Student: A phenylalanine on a helix stands out in this site, among charged and polar neighbours. The target is a putative bacterial pterin-4-alpha-carbinolamine dehydratase, and the binder is a nanobody.

Target sequence: MPAISKLPDADVTRELATLDGWIREGDKITREYKFADFVTAFSFMAGAALAAEKMDHHPEWFNVYNKVRVHLTTHDAGGISAFDFQLARTMDTQARRLLG

Starting nanobody: EVQLVESGGGVVQPGGSLRLSCAASGFAVEDDVMYWYRQAAGIERELIAAIYIGGIIYLVDSVKGRFTISRDNSENTMYLQMNSLRAEDTGLYYCARVSIGGFGRRRRGKGEMSWGQGTLVTVSS

Co-folded model of the target and the binder:
Amino acid sequence: MPAISKLPDADVTRELATLDGWIREGDKITREYKFADFVTAFSFMAGAALAAEKMDHHPEWFNVYNKVRVHLTTHDAGGISAFDFQLARTMDTQARRLLG
Amino acid sequence: EVQLVESGGGVVQPGGSLRLSCAASGFAVEDDVMYWYRQAAGIERELIAAIYIGGIIYLVDSVKGRFTISRDNSENTMYLQMNSLRAEDTGLYYCARVSIGGFGRRRRGKGEMSWGQGTLVTVSS
Repeated sequence: MPAISKLPDADVTRELATLDGWIREGDKITREYKFADFVTAFSFMAGAALAAEKMDHHPEWFNVYNKVRVHLTTHDAGGISAFDFQLARTMDTQARRLLG
Repeated sequence: EVQLVESGGGVVQPGGSLRLSCAASGFAVEDDVMYWYRQAAGIERELIAAIYIGGIIYLVDSVKGRFTISRDNSENTMYLQMNSLRAEDTGLYYCARVSIGGFGRRRRGKGEMSWGQGTLVTVSS
């Protein structure tokens, strides 16, 4: 019995079409954010981490200076789920506040 | 027990308006991701709108500017306001919900998708 439902490919495509900067890479959706400086990038990561912890769904991500690369997937679903898009949209909202 | 009950469908002329409701029970509508799907005859269901935790709203391009999605937390109900209806909007409209929930590591049913039975919208001249 699957614990978390994987989204059909058509739904992933429709959701991605409404997001700016996110692309599908296999069983993940991916975006790179570029901020003005390291402090802003880290502030983004801190806020995103709190949101991720609240939903118990965490990103695979990497930070160098002002850049944060984010990969979202749902291992329990074997692919992309509503959790990935919920987190992606939350991250975009938080980033928008920091990017201006 | 989770239940979703759609209402508000009917027959309308092109250019008309309808407001669909999705009354929810067994969960709070503000705690989960909720969707509107539509299904025309002979076609698979297509996602047309979503409302995410925190009130983030997304609509596919074909309905942007014509449809609005919202929730009323006090009535535990999601809505789809459909304006400027076209013949291609004809179909069976379903609401759906994915259990994400608020903070809670051991919630049963996490990730489960629940569906209503649908409400029929017919746009004809």

How should I read the comparisons?

Tutor: Every structure is modelled, and every verdict on binding is computed from the model, not measured. Each variant is compared with the reference, the best design so far. Numbering is sequential along each chain, with no antibody scheme, and swaps are always in the binder.

Student: What does G111→L do in CDR3?

Tutor: It scores far below the starting design. The glycine grazes the target's A3, I4, S5 and F83, whereas the leucine variant cannot be placed reliably. There may be too little room for a side chain.

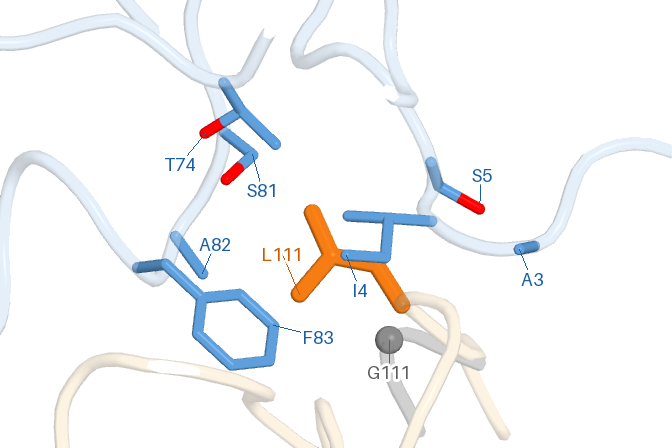
G111→L laid onto the earlier pose near target I4, S5 and F83, with the old side chain gray, the new one orange and target residues blue. Only one of the repeated predictions is pictured each time, with dashes for its possible hydrogen bonds; the discussion ignores those that don't recur across predictions.

Student: And K110→Y, next door?

Tutor: Predicted affinity rises, making this the reference. Tyrosine gives up the lysine's salt bridge and hydrogen bond to target D56 but still lies against target F83, which may prefer an aromatic partner. Elsewhere, binder M113 gains a backbone hydrogen bond to target S5, while packing against target R14 and K54 is lost.

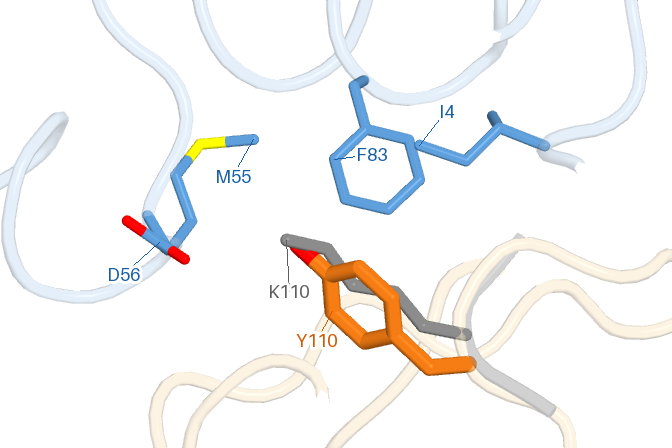
K110→Y beside target D56 and F83.

Student: What about R105→K + G111→A, both in CDR3?

Tutor: The calculation strongly disfavors the pair. In the reference, R105 forms a salt bridge with target D56, and G111 bonds backbone to backbone with target S5. The variant has no dependable pose, and this pair alone cannot tell us which swap matters.

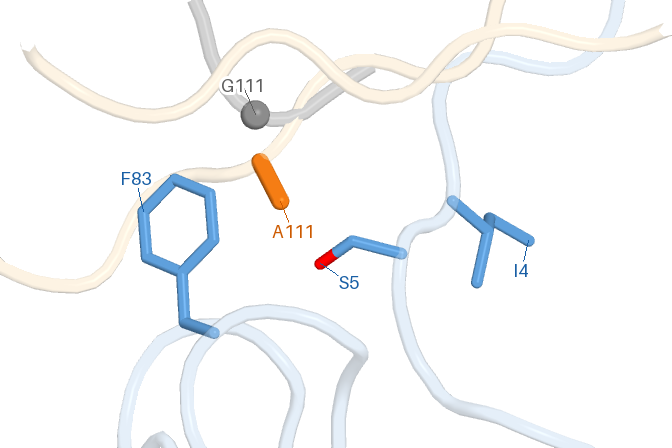
G111→A with target I4, S5 and F83.

Student: How does Y110→L + M113→V fare in that loop?

Tutor: It is expected to be a much weaker binder. The swaps touch both the ring resting on target F83 and the residue whose backbone bonds to target S5. No trustworthy arrangement emerges, so the new contacts are unknown.

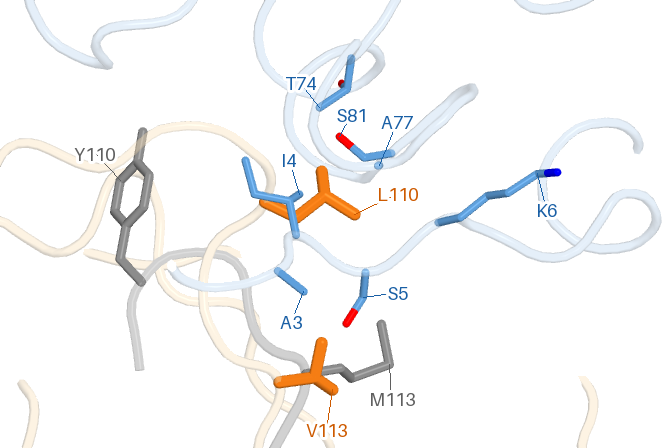
Y110→L + M113→V laid onto the earlier pose, near target A3, I4, S5 and K6.

Student: Staying in CDR3, what about I100→Y + G102→Q?

Tutor: That scores below the reference. Tyrosine keeps the isoleucine's packing and adds hydrogen bonds to the backbone of target A82 and F83. Position 102, previously without a steady partner, bonds to the backbone of target K54. However, bonds to target S5 and R14 disappear, so the local gains may cost fit elsewhere.

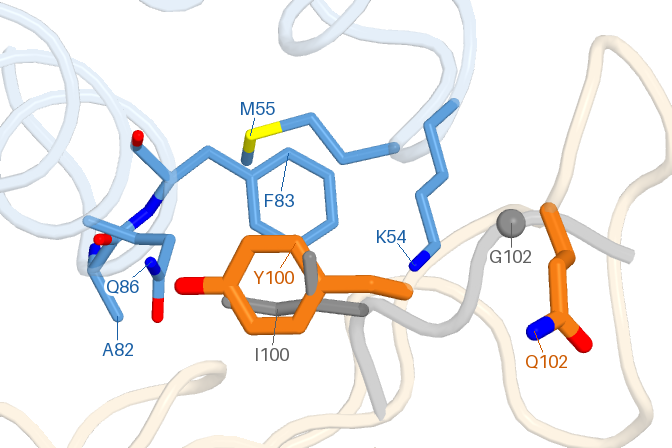
I100→Y + G102→Q among target K54, M55, A82, F83 and Q86.

Student: And M113→V by itself?

Tutor: It is expected to hurt. Valine only brushes target S5, and the backbone bonds to that serine from binder positions 111 and 113 both go. Perhaps branching near the backbone shifts this stretch. The drop is smaller than with Y110→L included, suggesting that the leucine adds a cost of its own.

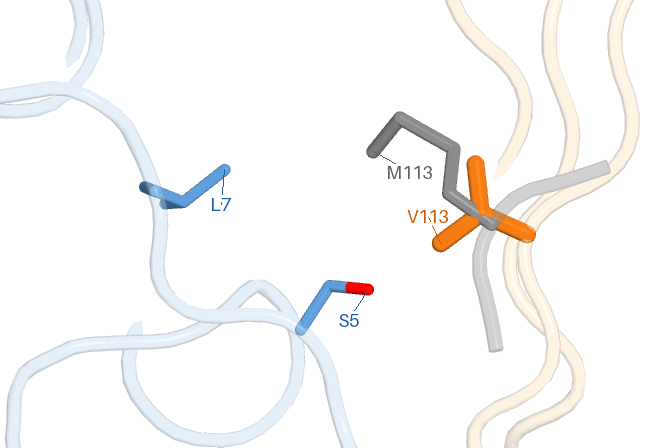
M113→V near target S5 and L7.

Student: What happens with S99→G, also in CDR3?

Tutor: The calculation favors it, and it becomes the reference. Either residue makes only glancing contact with target F83, so the contacts don't explain the gain.

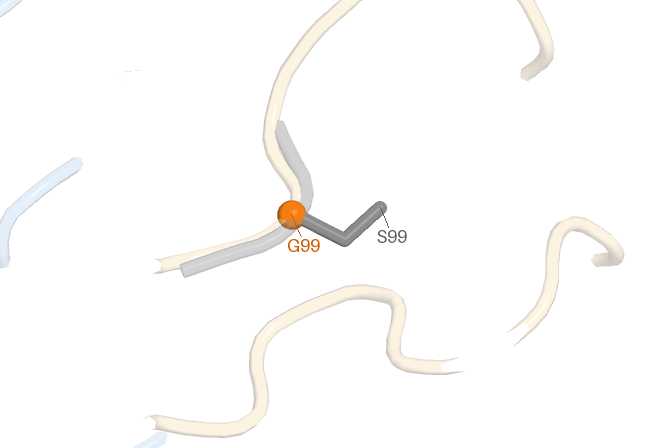
S99→G, with no target residue close enough to be drawn.

Student: Over in CDR2, what does I53→V + Y58→G do?

Tutor: Predicted affinity rises sharply, and both swaps join the reference. Valine preserves the isoleucine's backbone bond and packing with target Q86. Glycine sheds the tyrosine's hydrogen bond to target R14 and most of its contact with target R14, E15, T18 and R89, while binder L47 settles against that same R14. Removing the ring may let the surfaces seat better, but neither swap is tested alone.

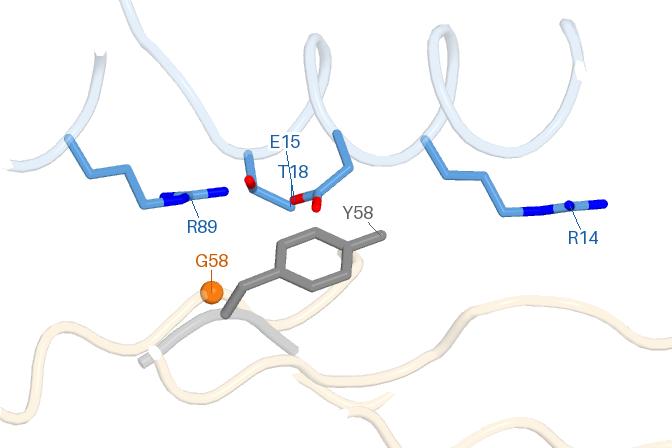
Y58→G facing target R14, E15, T18 and R89.

Student: How about I100→F in CDR3?

Tutor: It scores below the reference. Phenylalanine keeps the contacts with target F83 and Q86 and reaches target M55 too. As with the variant carrying tyrosine here, extra contact brings no reward, perhaps because a ring is too bulky.

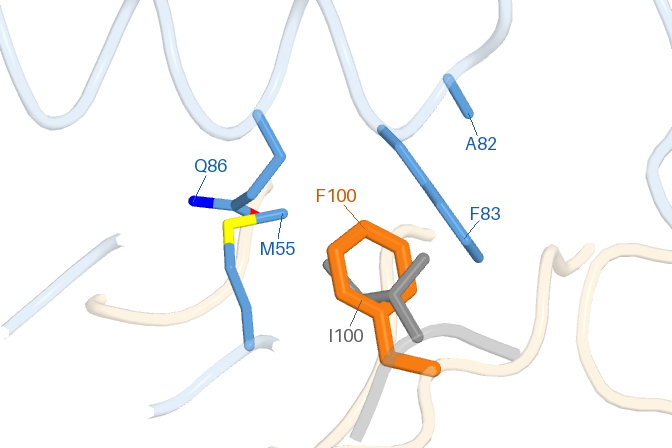
I100→F with target M55, A82, F83 and Q86.

Student: And G58→Q + Y110→I, spanning CDR2 and CDR3?

Tutor: Predicted affinity falls steeply. Glutamine packs against target T18 and R89, which glycine hardly reaches, while isoleucine only skims target F83, where tyrosine sits snugly. Binder I100 also loses its packing with target Q86. Renewed bulk at 58, the missing ring at 110, or both could be responsible.

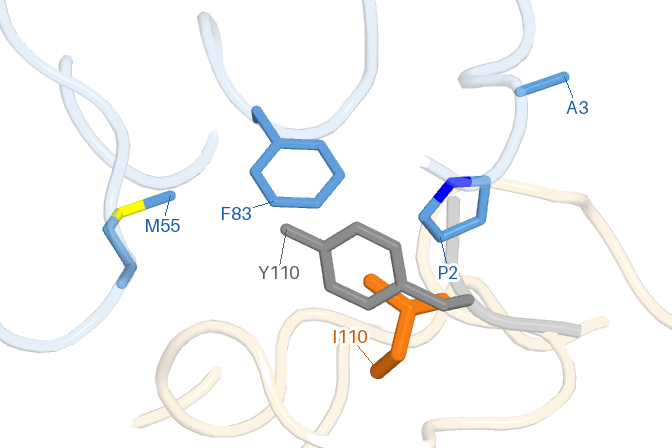
Y110→I near target P2, A3, M55 and F83.

Student: What does Y35→S do in CDR1?

Tutor: It is expected to hurt a great deal. Tyrosine only lightly meets target L7, E15 and A82, and serine has no lasting contact. That hardly explains so large a drop, though the ring might brace neighbouring binder residues.

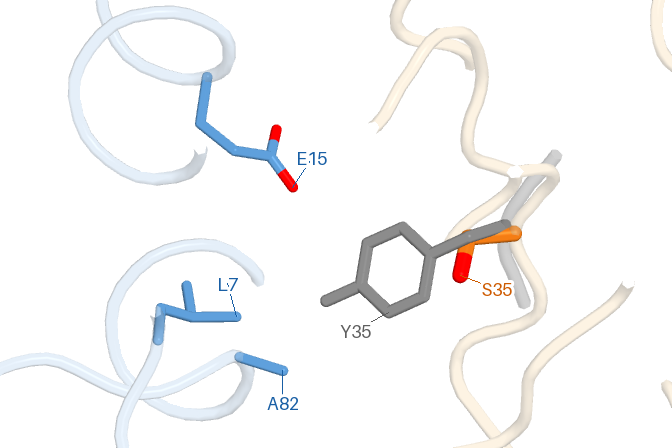
Y35→S with target L7, E15 and A82.

Student: What about V33→K + Y52→S, in CDR1 and CDR2?

Tutor: This variant is expected to be a weaker binder. Valine just grazes target Q86, whereas lysine packs against target A82 and forms a salt bridge with target E15, but also approaches the target's positive R89. Serine loses the tyrosine's hydrogen bonds to target E15 and R89 and its packing along target F85, Q86 and R89. Those losses and the repulsion may outweigh the new bridge.

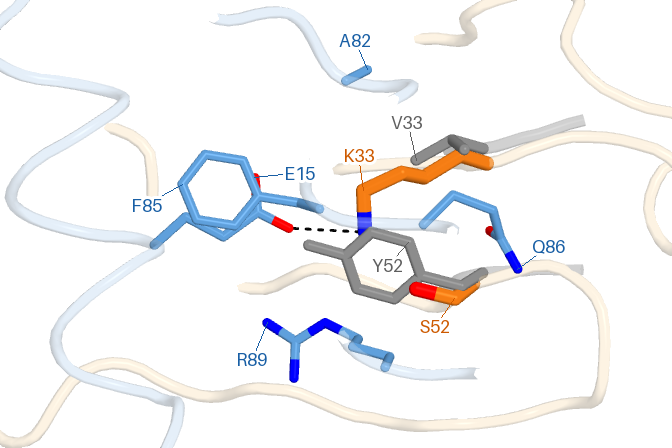
V33→K + Y52→S among target E15, A82, F85, Q86 and R89.

Student: And R105→K alone, in CDR3?

Tutor: Predicted affinity is essentially unchanged, so the reference stays. Lysine, also positive, reproduces the arginine's packing and salt bridge with target D56. That points to G111→A as the likely problem in the earlier pair, although the reference has since changed.

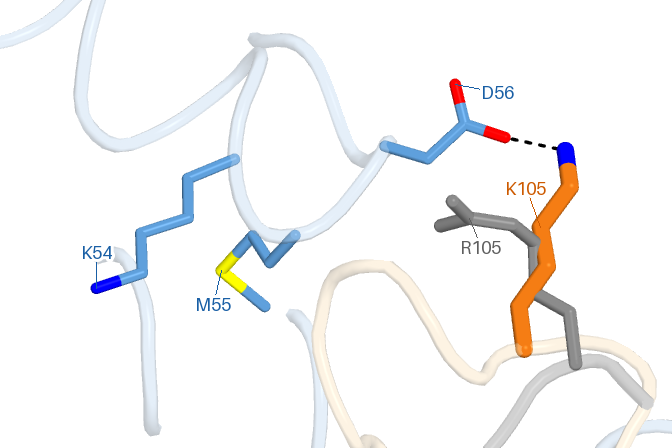
R105→K beside target K54, M55 and D56.

Student: How does I56→N fare in CDR2?

Tutor: It scores about level with the reference and is not kept. Asparagine still leans on target R89 and adds a hydrogen bond to target T93, with further bonds appearing nearby. Polar groups must give up water to pair, which may cancel the benefit.

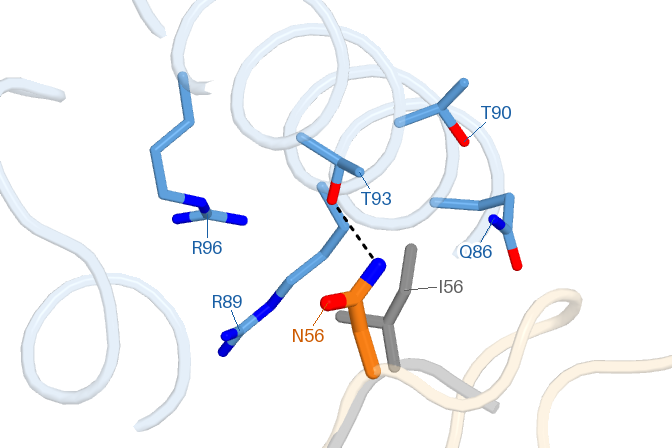
I56→N near target Q86, R89, T90 and T93.

Student: What about reversing a CDR3 charge with E112→K?

Tutor: The calculation has no real preference, and glutamate stays. It brushes target M1, A3 and S5, while lysine bonds to the backbone of target P2. Charge seems to matter little at this position.

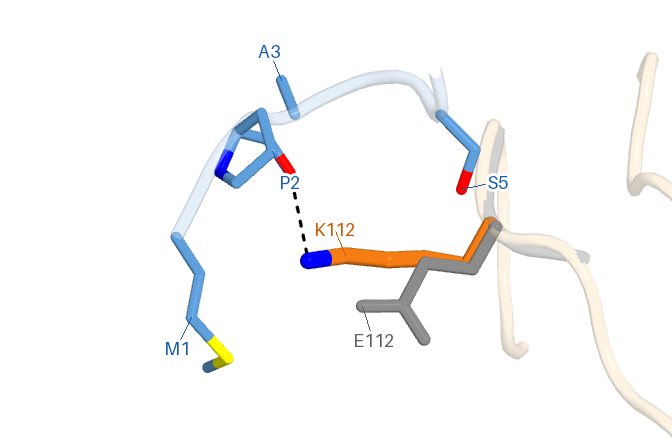
E112→K with target M1, P2, A3 and S5.

Student: And I100→S in the same loop?

Tutor: Predicted affinity holds about steady, and the reference keeps isoleucine. Serine still meets target F83 but no longer packs against target Q86, while binder Y35, V98 and F103 pick up contacts. This position apparently accepts a smaller residue more readily than an aromatic one.

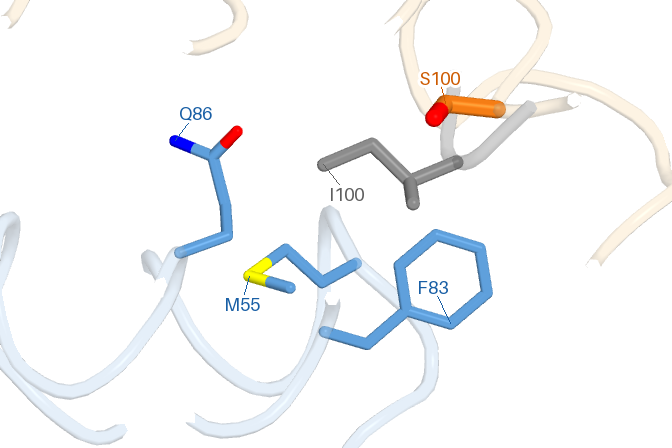
I100→S beside target M55, F83 and Q86.

Student: What does V53→N + V98→I do, across CDR2 and CDR3?

Tutor: The calculation disfavors it. Asparagine retains the backbone bond to target Q86 but loses the valine's packing there. At 98, either residue rests on target A82. Lost nonpolar contact or added bulk could explain the result, and the pair doesn't separate them.

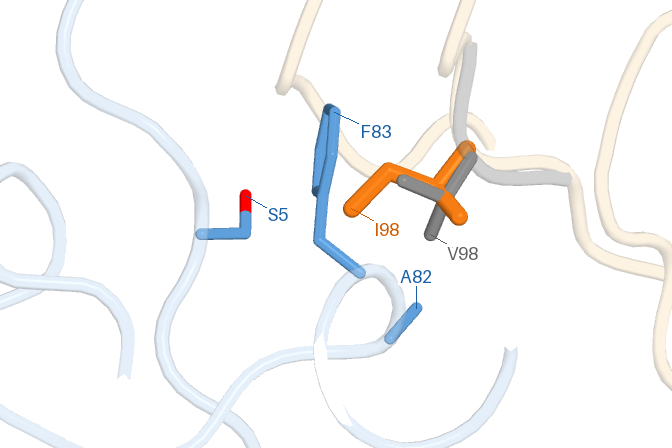
V98→I near target S5, A82 and F83.

Student: How about G111→D in CDR3?

Tutor: It scores far below the reference. The glycine's backbone bond with target S5 gives way to a faint touch. A side chain probably keeps the two backbones apart.

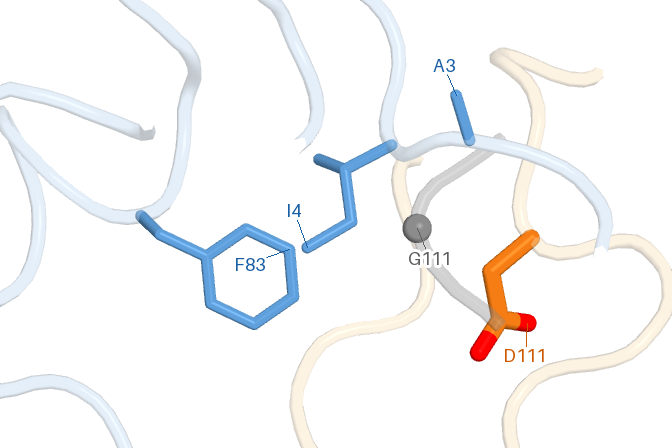
G111→D with target A3, I4 and F83.

Student: And G111→W?

Tutor: Predicted affinity falls a long way. Tryptophan packs against target I4 and F83, but the bonds from binder 111 and 113 to target S5 vanish, and binder Y110 loses its hold on target F83. Every replacement tried here, small, large or charged, comes with a large drop, suggesting that only glycine fits.

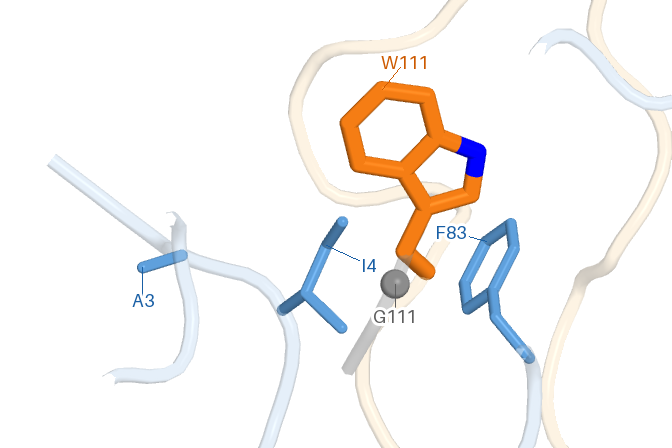
G111→W with target A3, I4 and F83.

Student: Which design ranks highest overall?

Tutor: The one carrying I53→V + Y58→G + S99→G + K110→Y. It scores far above the start, and its interface is modelled with confidence.

Its sequence: EVQLVESGGGVVQPGGSLRLSCAASGFAVEDDVMYWYRQAAGIERELIAAIYVGGIIGLVDSVKGRFTISRDNSENTMYLQMNSLRAEDTGLYYCARVGIGGFGRRRRGYGEMSWGQGTLVTVSS

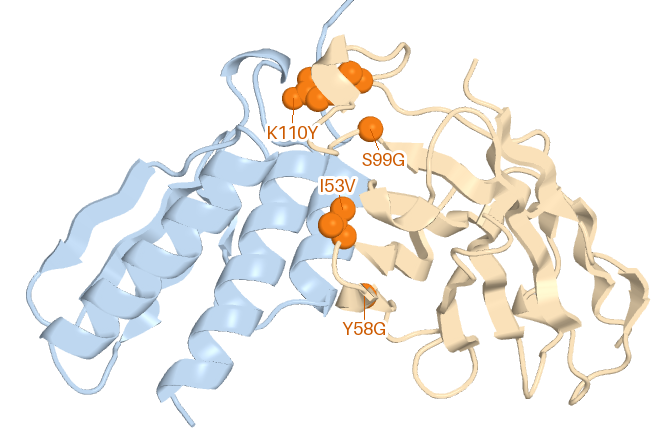
The whole final complex, with the target pale blue, the binder pale orange and side chains that differ from the start as orange spheres.

Student: So what does this target want from a binder?

Tutor: The predictions favor a CDR3 whose backbone pairs with target S5, using glycine at 111 and methionine over valine at 113, with tyrosine at 110 against target F83. Binder V98 covers target A82, and either arginine or lysine at 105 suits target D56.

Along the helices, the favored design sets binder Y52 against target E15, F85, Q86 and R89, and binder V53 against target Q86. From the framework, Y37 meets target D11, while L47 and V60 rest on target R14. The predictions also favor tyrosine at binder 35, glycine at 99, and glycine at 58 together with valine at 53. Binder positions 56 and 112 look more tolerant.

They argue against any side chain at binder 111, an aromatic ring at 100, and new contacts that come at the expense of the backbone bonds to target S5.